# Fitting an antibody to the strands and loops of a Calx-beta domain

The surface covered by this antibody centred on a short beta strand with loops on either side, where hydrophobic side chains lay among aspartates and arginines. It belonged to a Calx-beta domain-containing protein from a marine sediment metagenome, and the binder was an Fv, the paired variable domains of a heavy chain (HC) and a light chain (LC).

Target sequence: MSQTSTEGREVRDVASVPMGLKVAKYTINGGKTRNGDNLFLSDTTVILDGPPLIAGDLILNVVTDCEEVFGDADSGDNTTLNIRFNDGSTQTDIVAATSIGGAPYSTVSRVLSIQDFATAGDWLKLTLPTRVEVVVGNDQNIDDGLMHVYVFYVSPKG

Starting Fv: VH: QVQLQQSGAELVRAGSSVKMSCKASGYTFTNRYINWVKQRPGQGLEWIGYIFPYSGRTSYNEKFKGKTTLTVDRSSSTAYMQLRSLTSEDAAVYFCARDLEIYTDNRLIVFGSWGQGTTLTVSS VL: DIQMTQTTSSLSASLGDRVTISCRASQDIDYLLNWYQQKPDGTVKLLIYYTNFRDSGVPSRFSGSGSGTDYSLTISNLEHEDIATYFCQQSYDYPLTFGGGTKLEIK

All structures and binding outcomes here were computed predictions, with nothing measured in the lab. Binder residues carry an HC or LC label, and unlabelled residues belong to the target. Numbering runs sequentially along each chain rather than following an antibody scheme. Each variant was made from, and compared with, the best design so far, called the working design.

## Heavy-chain loops along the central strand and around D37

HC S55D with HC T104I appeared to impair predicted binding severely. In the starting design, HC T104 in CDR-H3 hydrogen-bonded to the backbone of I47 and D49 and rested against L48, while HC S55 in CDR-H2 grazed D37. The variant could not be placed reliably on the target. Isoleucine lacks threonine's hydroxyl, and an aspartate near D37 invites repulsion, so either mutation could have been responsible.

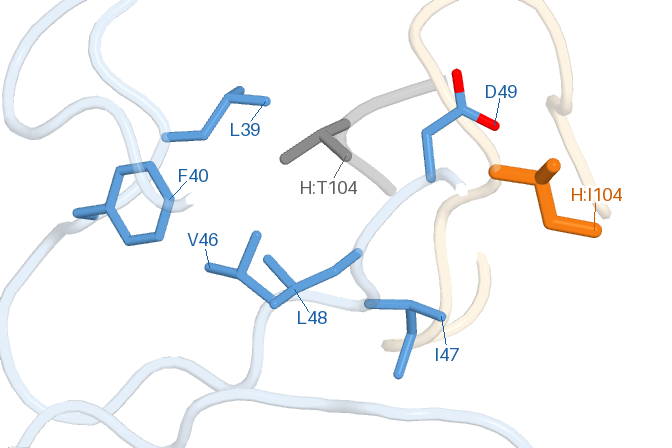
HC T104I is shown near target I47, L48 and D49, with the variant laid onto the earlier pose, the old side chain gray, the new one orange and target residues blue. Here and below, any dashes link polar atoms that lie close in one sampled model; the text follows the consensus of the predictions, so the two can differ.

Compared with the working design, the variant carrying HC N31T and HC R57F showed a loss of predicted affinity. HC N31 in CDR-H1 had touched L41 and hydrogen-bonded to T44 and the S42 backbone. HC R57 in CDR-H2 had formed a salt bridge with D37 and a hydrogen bond to the N35 backbone. No dependable pose emerged, but phenylalanine can supply neither of arginine's interactions, which may have contributed.

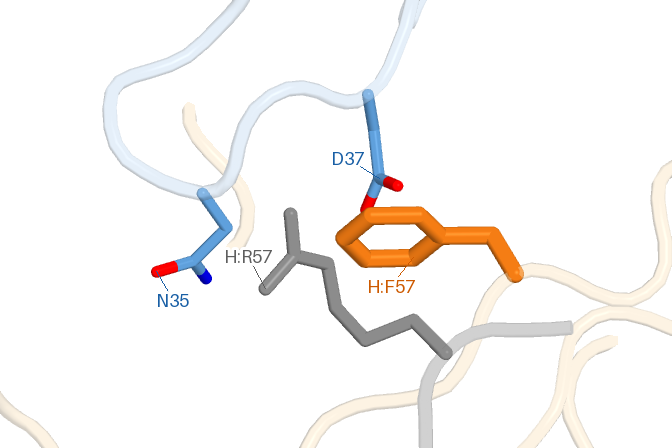
HC R57F is shown beside target N35 and D37.

HC Y33E and HC F52K together made modelled binding much weaker. Both original rings met D37, HC Y33 through a hydrogen bond and HC F52 through packing. The new contacts were uncertain. Plausibly, flexible charged side chains were poor replacements for these aromatic surfaces, especially with glutamate bringing its negative charge toward D37.

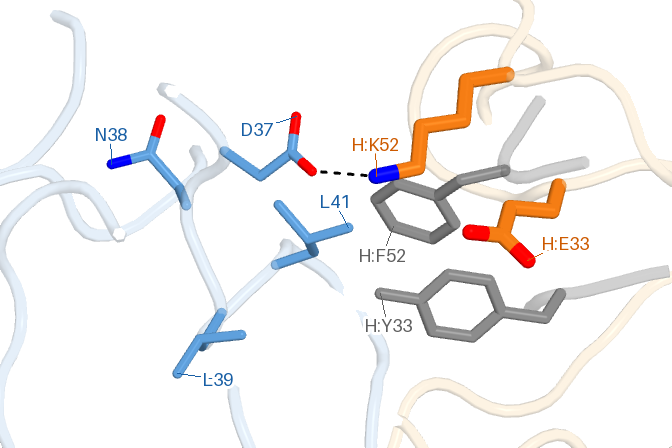
HC Y33E and HC F52K are shown with target D37, N38, L39 and L41.

When HC Y54W and HC I102L were applied, binding was predicted to weaken. HC Y54 had lain against L41 and hydrogen-bonded to N141. HC I102 had nestled among L39, T44 and V46 while pairing its backbone with that of I47. Both mutations kept the general chemistry but changed the shape, and without a trustworthy pose their effects could not be separated.

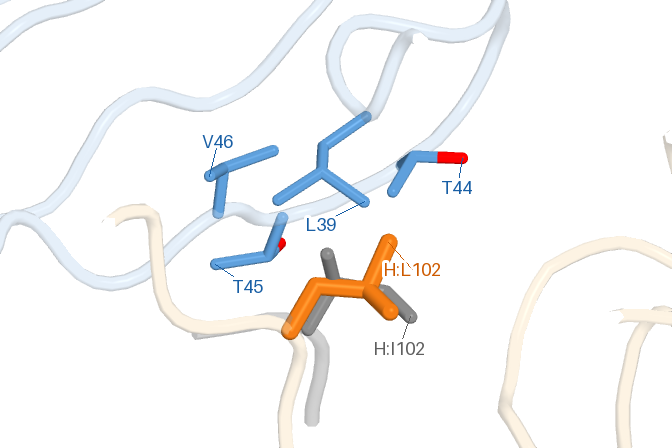
HC I102L is shown among target L39, T44, T45 and V46.

## CDR-H3 and the charges flanking the strand

HC Y103W with HC N106D appeared to impair binding in the prediction. HC Y103 had leaned on I47, and HC N106 on R34. An aspartate near an arginine looks attractive on paper, and a larger ring might cover more of an isoleucine. The variant found no convincing placement, however, and the old contacts did not explain the loss.

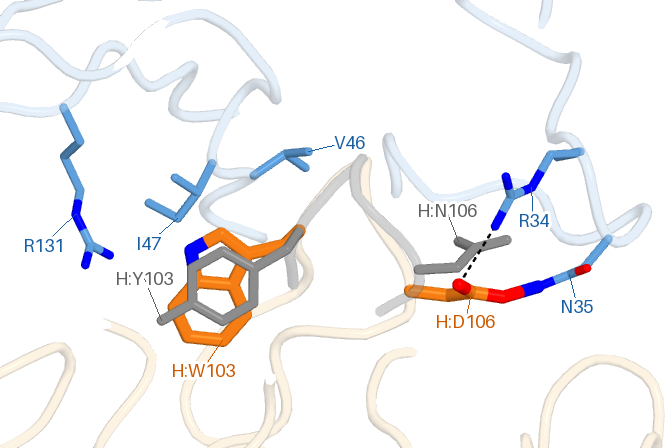
HC Y103W and HC N106D are shown with target R34, N35, I47 and R131.

Relative to the working design, the binder with HC E101K and the framework mutation LC Y49W showed essentially no change in predicted affinity. HC E101 had contacted I47 and formed a salt bridge with R131. In a shifted pose, the lysine lay against T45 and LC W49 reached I47. HC I102 lost its backbone bond to I47, while HC R32 gained a salt bridge with D43. Gains and losses may have cancelled, and the mutations were not kept.

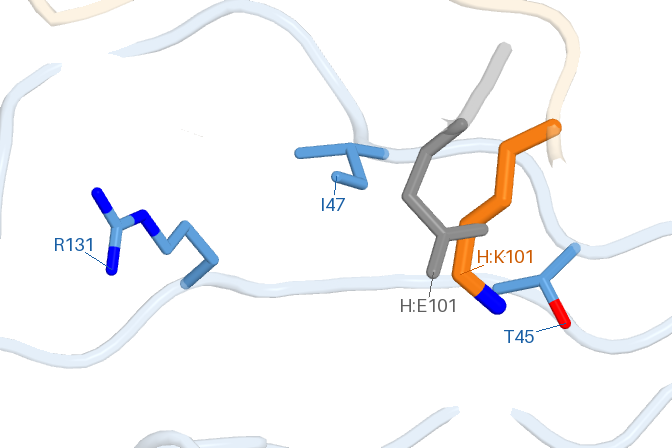
HC E101K is shown near target T45, I47 and R131.

HC N31S and HC N106G left computed binding about the same. Serine rested against T44 without the asparagine's hydrogen bonds, and glycine only brushed R34 and N35. The pose moved, and HC T104 lost a hydrogen bond to the I47 backbone. Neither asparagine therefore seemed essential, but the working design stayed as it was.

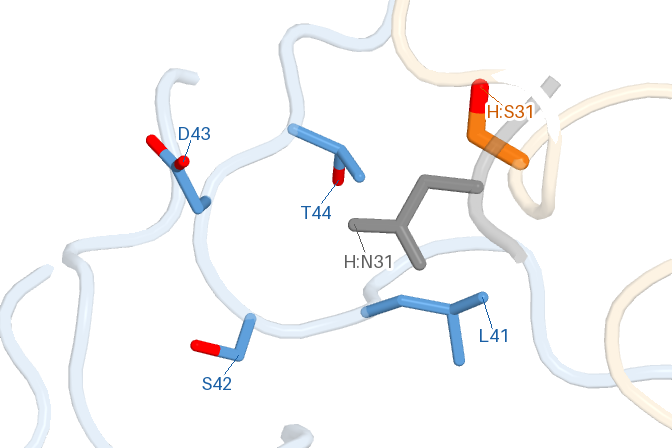
HC N31S is shown alongside target L41, S42, D43 and T44.

## CDR-H2 and CDR-H3 on either side of L39

With HC F52W and HC R57Q in place, the hold on the target was expected to weaken sharply. Both positions had engaged D37, and the variant had no reliable pose. Glutamine can donate hydrogen bonds but cannot replace a salt bridge, and tryptophan may have been too bulky where phenylalanine had fitted.

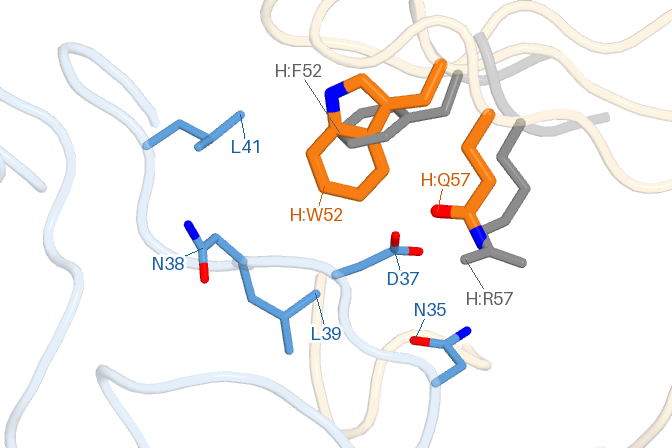
HC F52W and HC R57Q are shown with target N35, D37, N38 and L39.

HC I102E with HC D105H appeared to have little effect on predicted binding. The pose shifted, and HC E102 traded isoleucine's contacts for T45, I47 and a salt bridge with R131, at the price of sitting near negatively charged E133. HC D105 had been close to the like-charged D49, whereas histidine met N29 and F40 and paired its backbone with I47. HC T104 lost hydrogen bonds to the target backbone. This looked like an even exchange, and it was not carried forward.

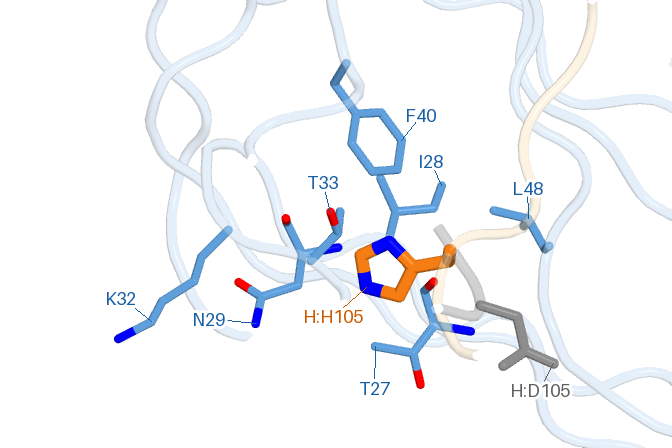
HC D105H is shown near target N29, F40 and L48, with the old binder laid onto the new pose.

Against the working design, the variant with HC S55L and HC I102L lost predicted affinity. Its placement was unresolved. Leucine at HC 55 might have crowded D37, which the small, polar serine had only skimmed, although altered packing at HC 102 against L39, T44 and V46 could not be excluded.

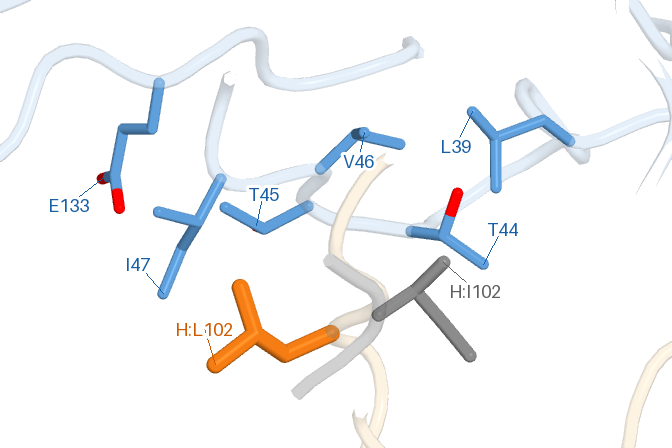
HC I102L is shown with target L39, T44, V46 and I47.

## The light chain and the loops around P129

HC L108Y and LC N52H made predicted binding much stronger. LC N52 in CDR-L2 had scarcely reached P129. Histidine packed against L128 and P129 and hydrogen-bonded to the backbone of D87 and P129, linking neighbouring target loops. A ring with polar nitrogens seemed well suited to this mix of nonpolar side chains and accessible backbone. HC Y108 lightly touched D49, where leucine had made no steady contact.

Elsewhere, HC Y54 gained packing with N38 and HC R57 with D37, while HC I102 let go of V46 and HC N106 of R34. The contacts pointed toward the histidine, but neither mutation was tested alone. Both entered the working design.

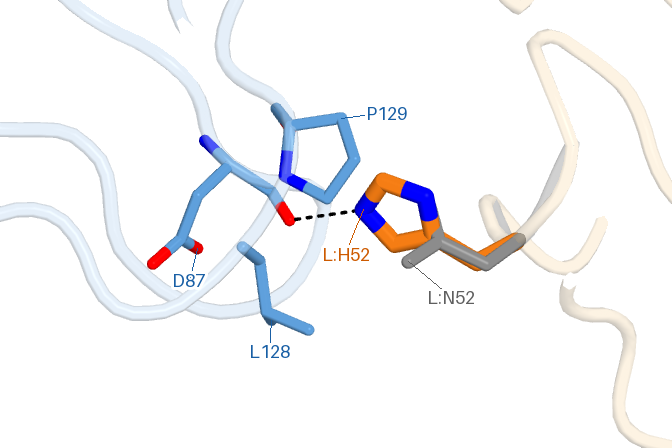
LC N52H is shown with target D87, L128 and P129, with the old binder laid onto the new pose.

LC Y31V with LC F53L appeared to impair modelled binding greatly. In the updated working design, LC Y31 in CDR-L1 covered P52, I54 and P129, and LC F53 lay across N86, D87, G88 and R131. Valine made no lasting contact, leucine only skimmed its patch, and LC H52 lost its hydrogen bond to P129. The smaller side chains probably lacked the reach and flat faces of the rings.

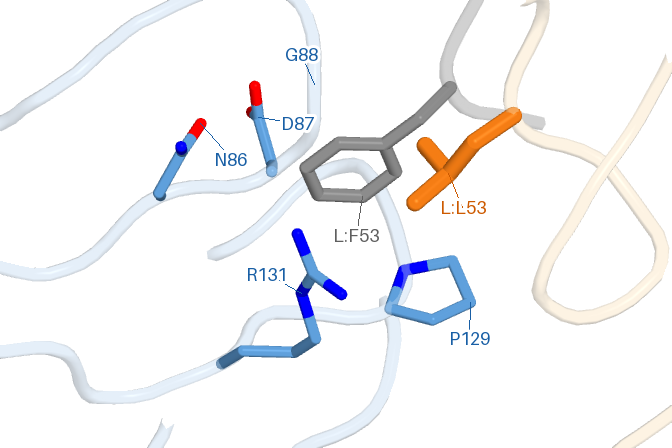
LC F53L is shown beside target N86, D87, G88 and R131.

## Heavy-chain contacts around L41

Compared with the working design, the binder carrying HC I102L and HC Y103D showed a gain in predicted affinity. Leucine kept the L39 contact and the backbone bonds to T45 and I47, and it also reached L41. Aspartate still touched I47 but gave up tyrosine's hydrogen bond to R131.

Leucine branches farther from the backbone than isoleucine, which may have suited the hydrophobic patch. Yet the same mutation had appeared in losing variants, so its value may have depended on its partner or on the updated design. Both mutations were carried forward.

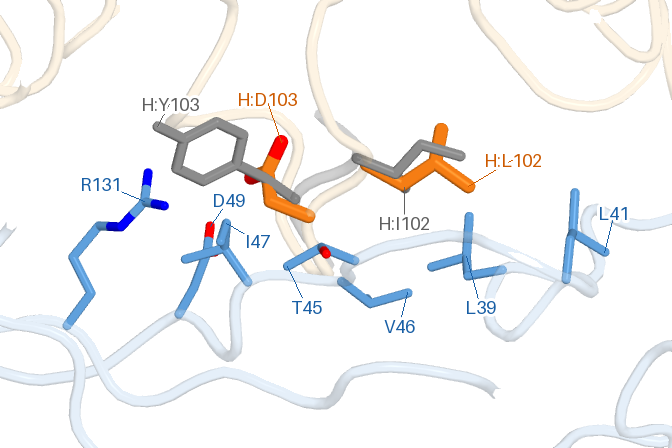
HC I102L and HC Y103D are shown with target L39, L41, T45, I47 and R131.

HC N31D and HC Y54D made computed binding far weaker. HC N31 had rested on L41, and HC Y54 on N38 and L41. Neither aspartate held a steady contact, and HC L102 lost its backbone bond to T45. Carboxylates prefer to stay in water, which likely made them poor covers for a leucine.

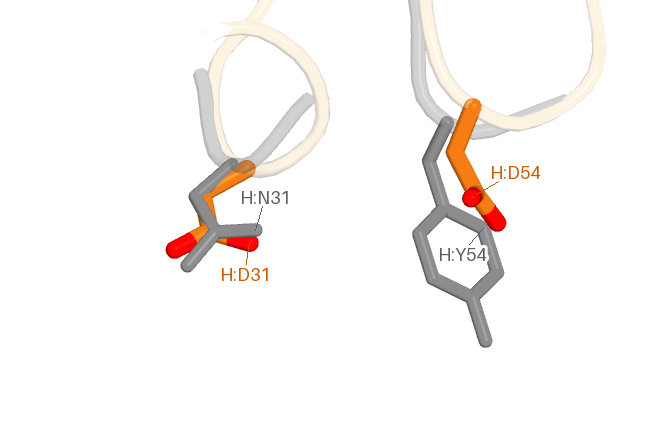
HC N31D and HC Y54D are shown with the old binder laid onto the new pose and no target residue close enough to draw.

## Both chains, from R131 across to D37

When HC E101H and LC H52D were introduced, binding was predicted to weaken greatly. No credible pose was found. The mutations removed the glutamate that paired with R131 and the ring that linked D87 to P129. Since an earlier variant had tolerated lysine at HC 101, suspicion fell more on placing an aspartate near D87, though that comparison involved a different background.

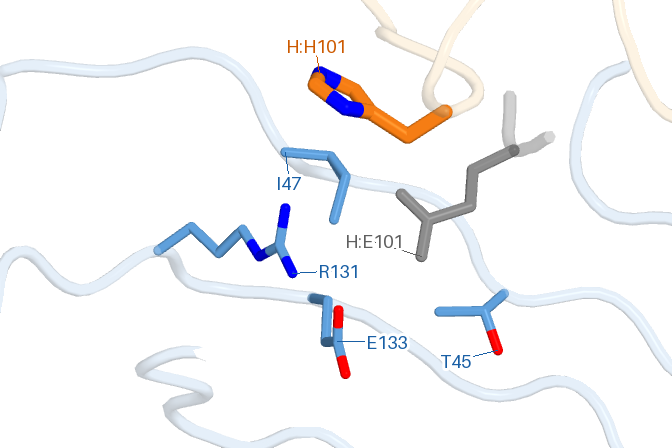
HC E101H is shown among target T45, I47, R131 and E133.

HC F52Y with LC Y50R appeared to impair predicted binding heavily. HC Y52 kept the D37 contact, added L39 and hydrogen-bonded to the N38 backbone. LC R50 formed a salt bridge with D49 but abandoned tyrosine's packing against P129 and R131. Meanwhile, HC S55 lost a hydrogen bond to D37 and HC L102 slipped off L41. The new polar interactions apparently did not repay those losses, and the variant was set aside.

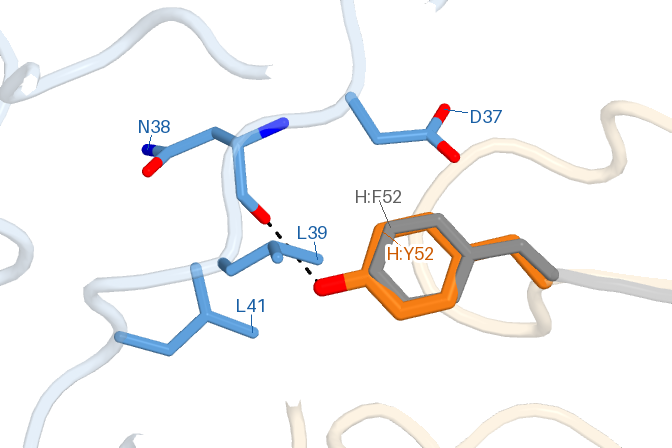
HC F52Y is shown next to target D37, N38, L39 and L41.

## The whole interface

The best design overall carried HC I102L, HC Y103D, HC L108Y and LC N52H, and it was predicted to bind far better than the start.

Final Fv: VH: QVQLQQSGAELVRAGSSVKMSCKASGYTFTNRYINWVKQRPGQGLEWIGYIFPYSGRTSYNEKFKGKTTLTVDRSSSTAYMQLRSLTSEDAAVYFCARDLELDTDNRYIVFGSWGQGTTLTVSS VL: DIQMTQTTSSLSASLGDRVTISCRASQDIDYLLNWYQQKPDGTVKLLIYYTHFRDSGVPSRFSGSGSGTDYSLTISNLEHEDIATYFCQQSYDYPLTFGGGTKLEIK

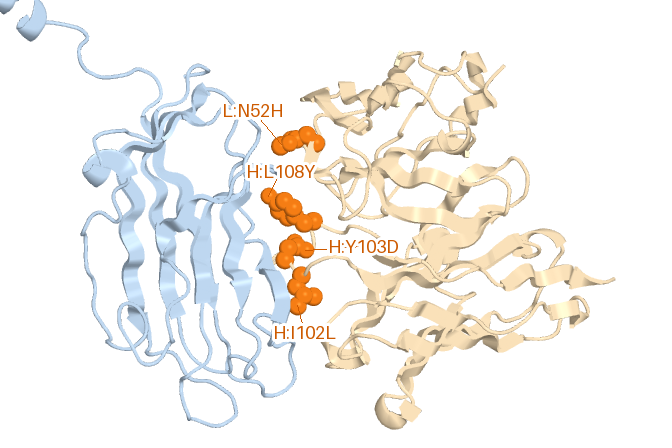
The final complex is shown with the target pale blue, the binder pale orange and the side chains that differ from the start as orange spheres.

Because mutations came in pairs, preferences at single positions remained inferences. At the centre, the predictions favored a CDR-H3 that paired backbone to backbone with T45 and I47 through HC L102 and HC T104. A hydrophobic side chain at HC 102 covered L39 and L41, while HC D103 and HC Y108 lay against I47. Around the D37 loop, they favored phenylalanine at HC 52, tyrosine at HC 54, a small polar residue at HC 55 and a positive charge at HC 57.

On the loops around D87 and P129, the predictions favored rings: LC Y31, LC Y50 and LC F53 for broad packing, and LC H52 for packing combined with hydrogen bonds to the target backbone. They argued against replacing those rings with smaller or charged side chains, putting acids in CDR-H1 or CDR-H2 near D37 and L41, and giving up established aromatic packing for a new salt bridge.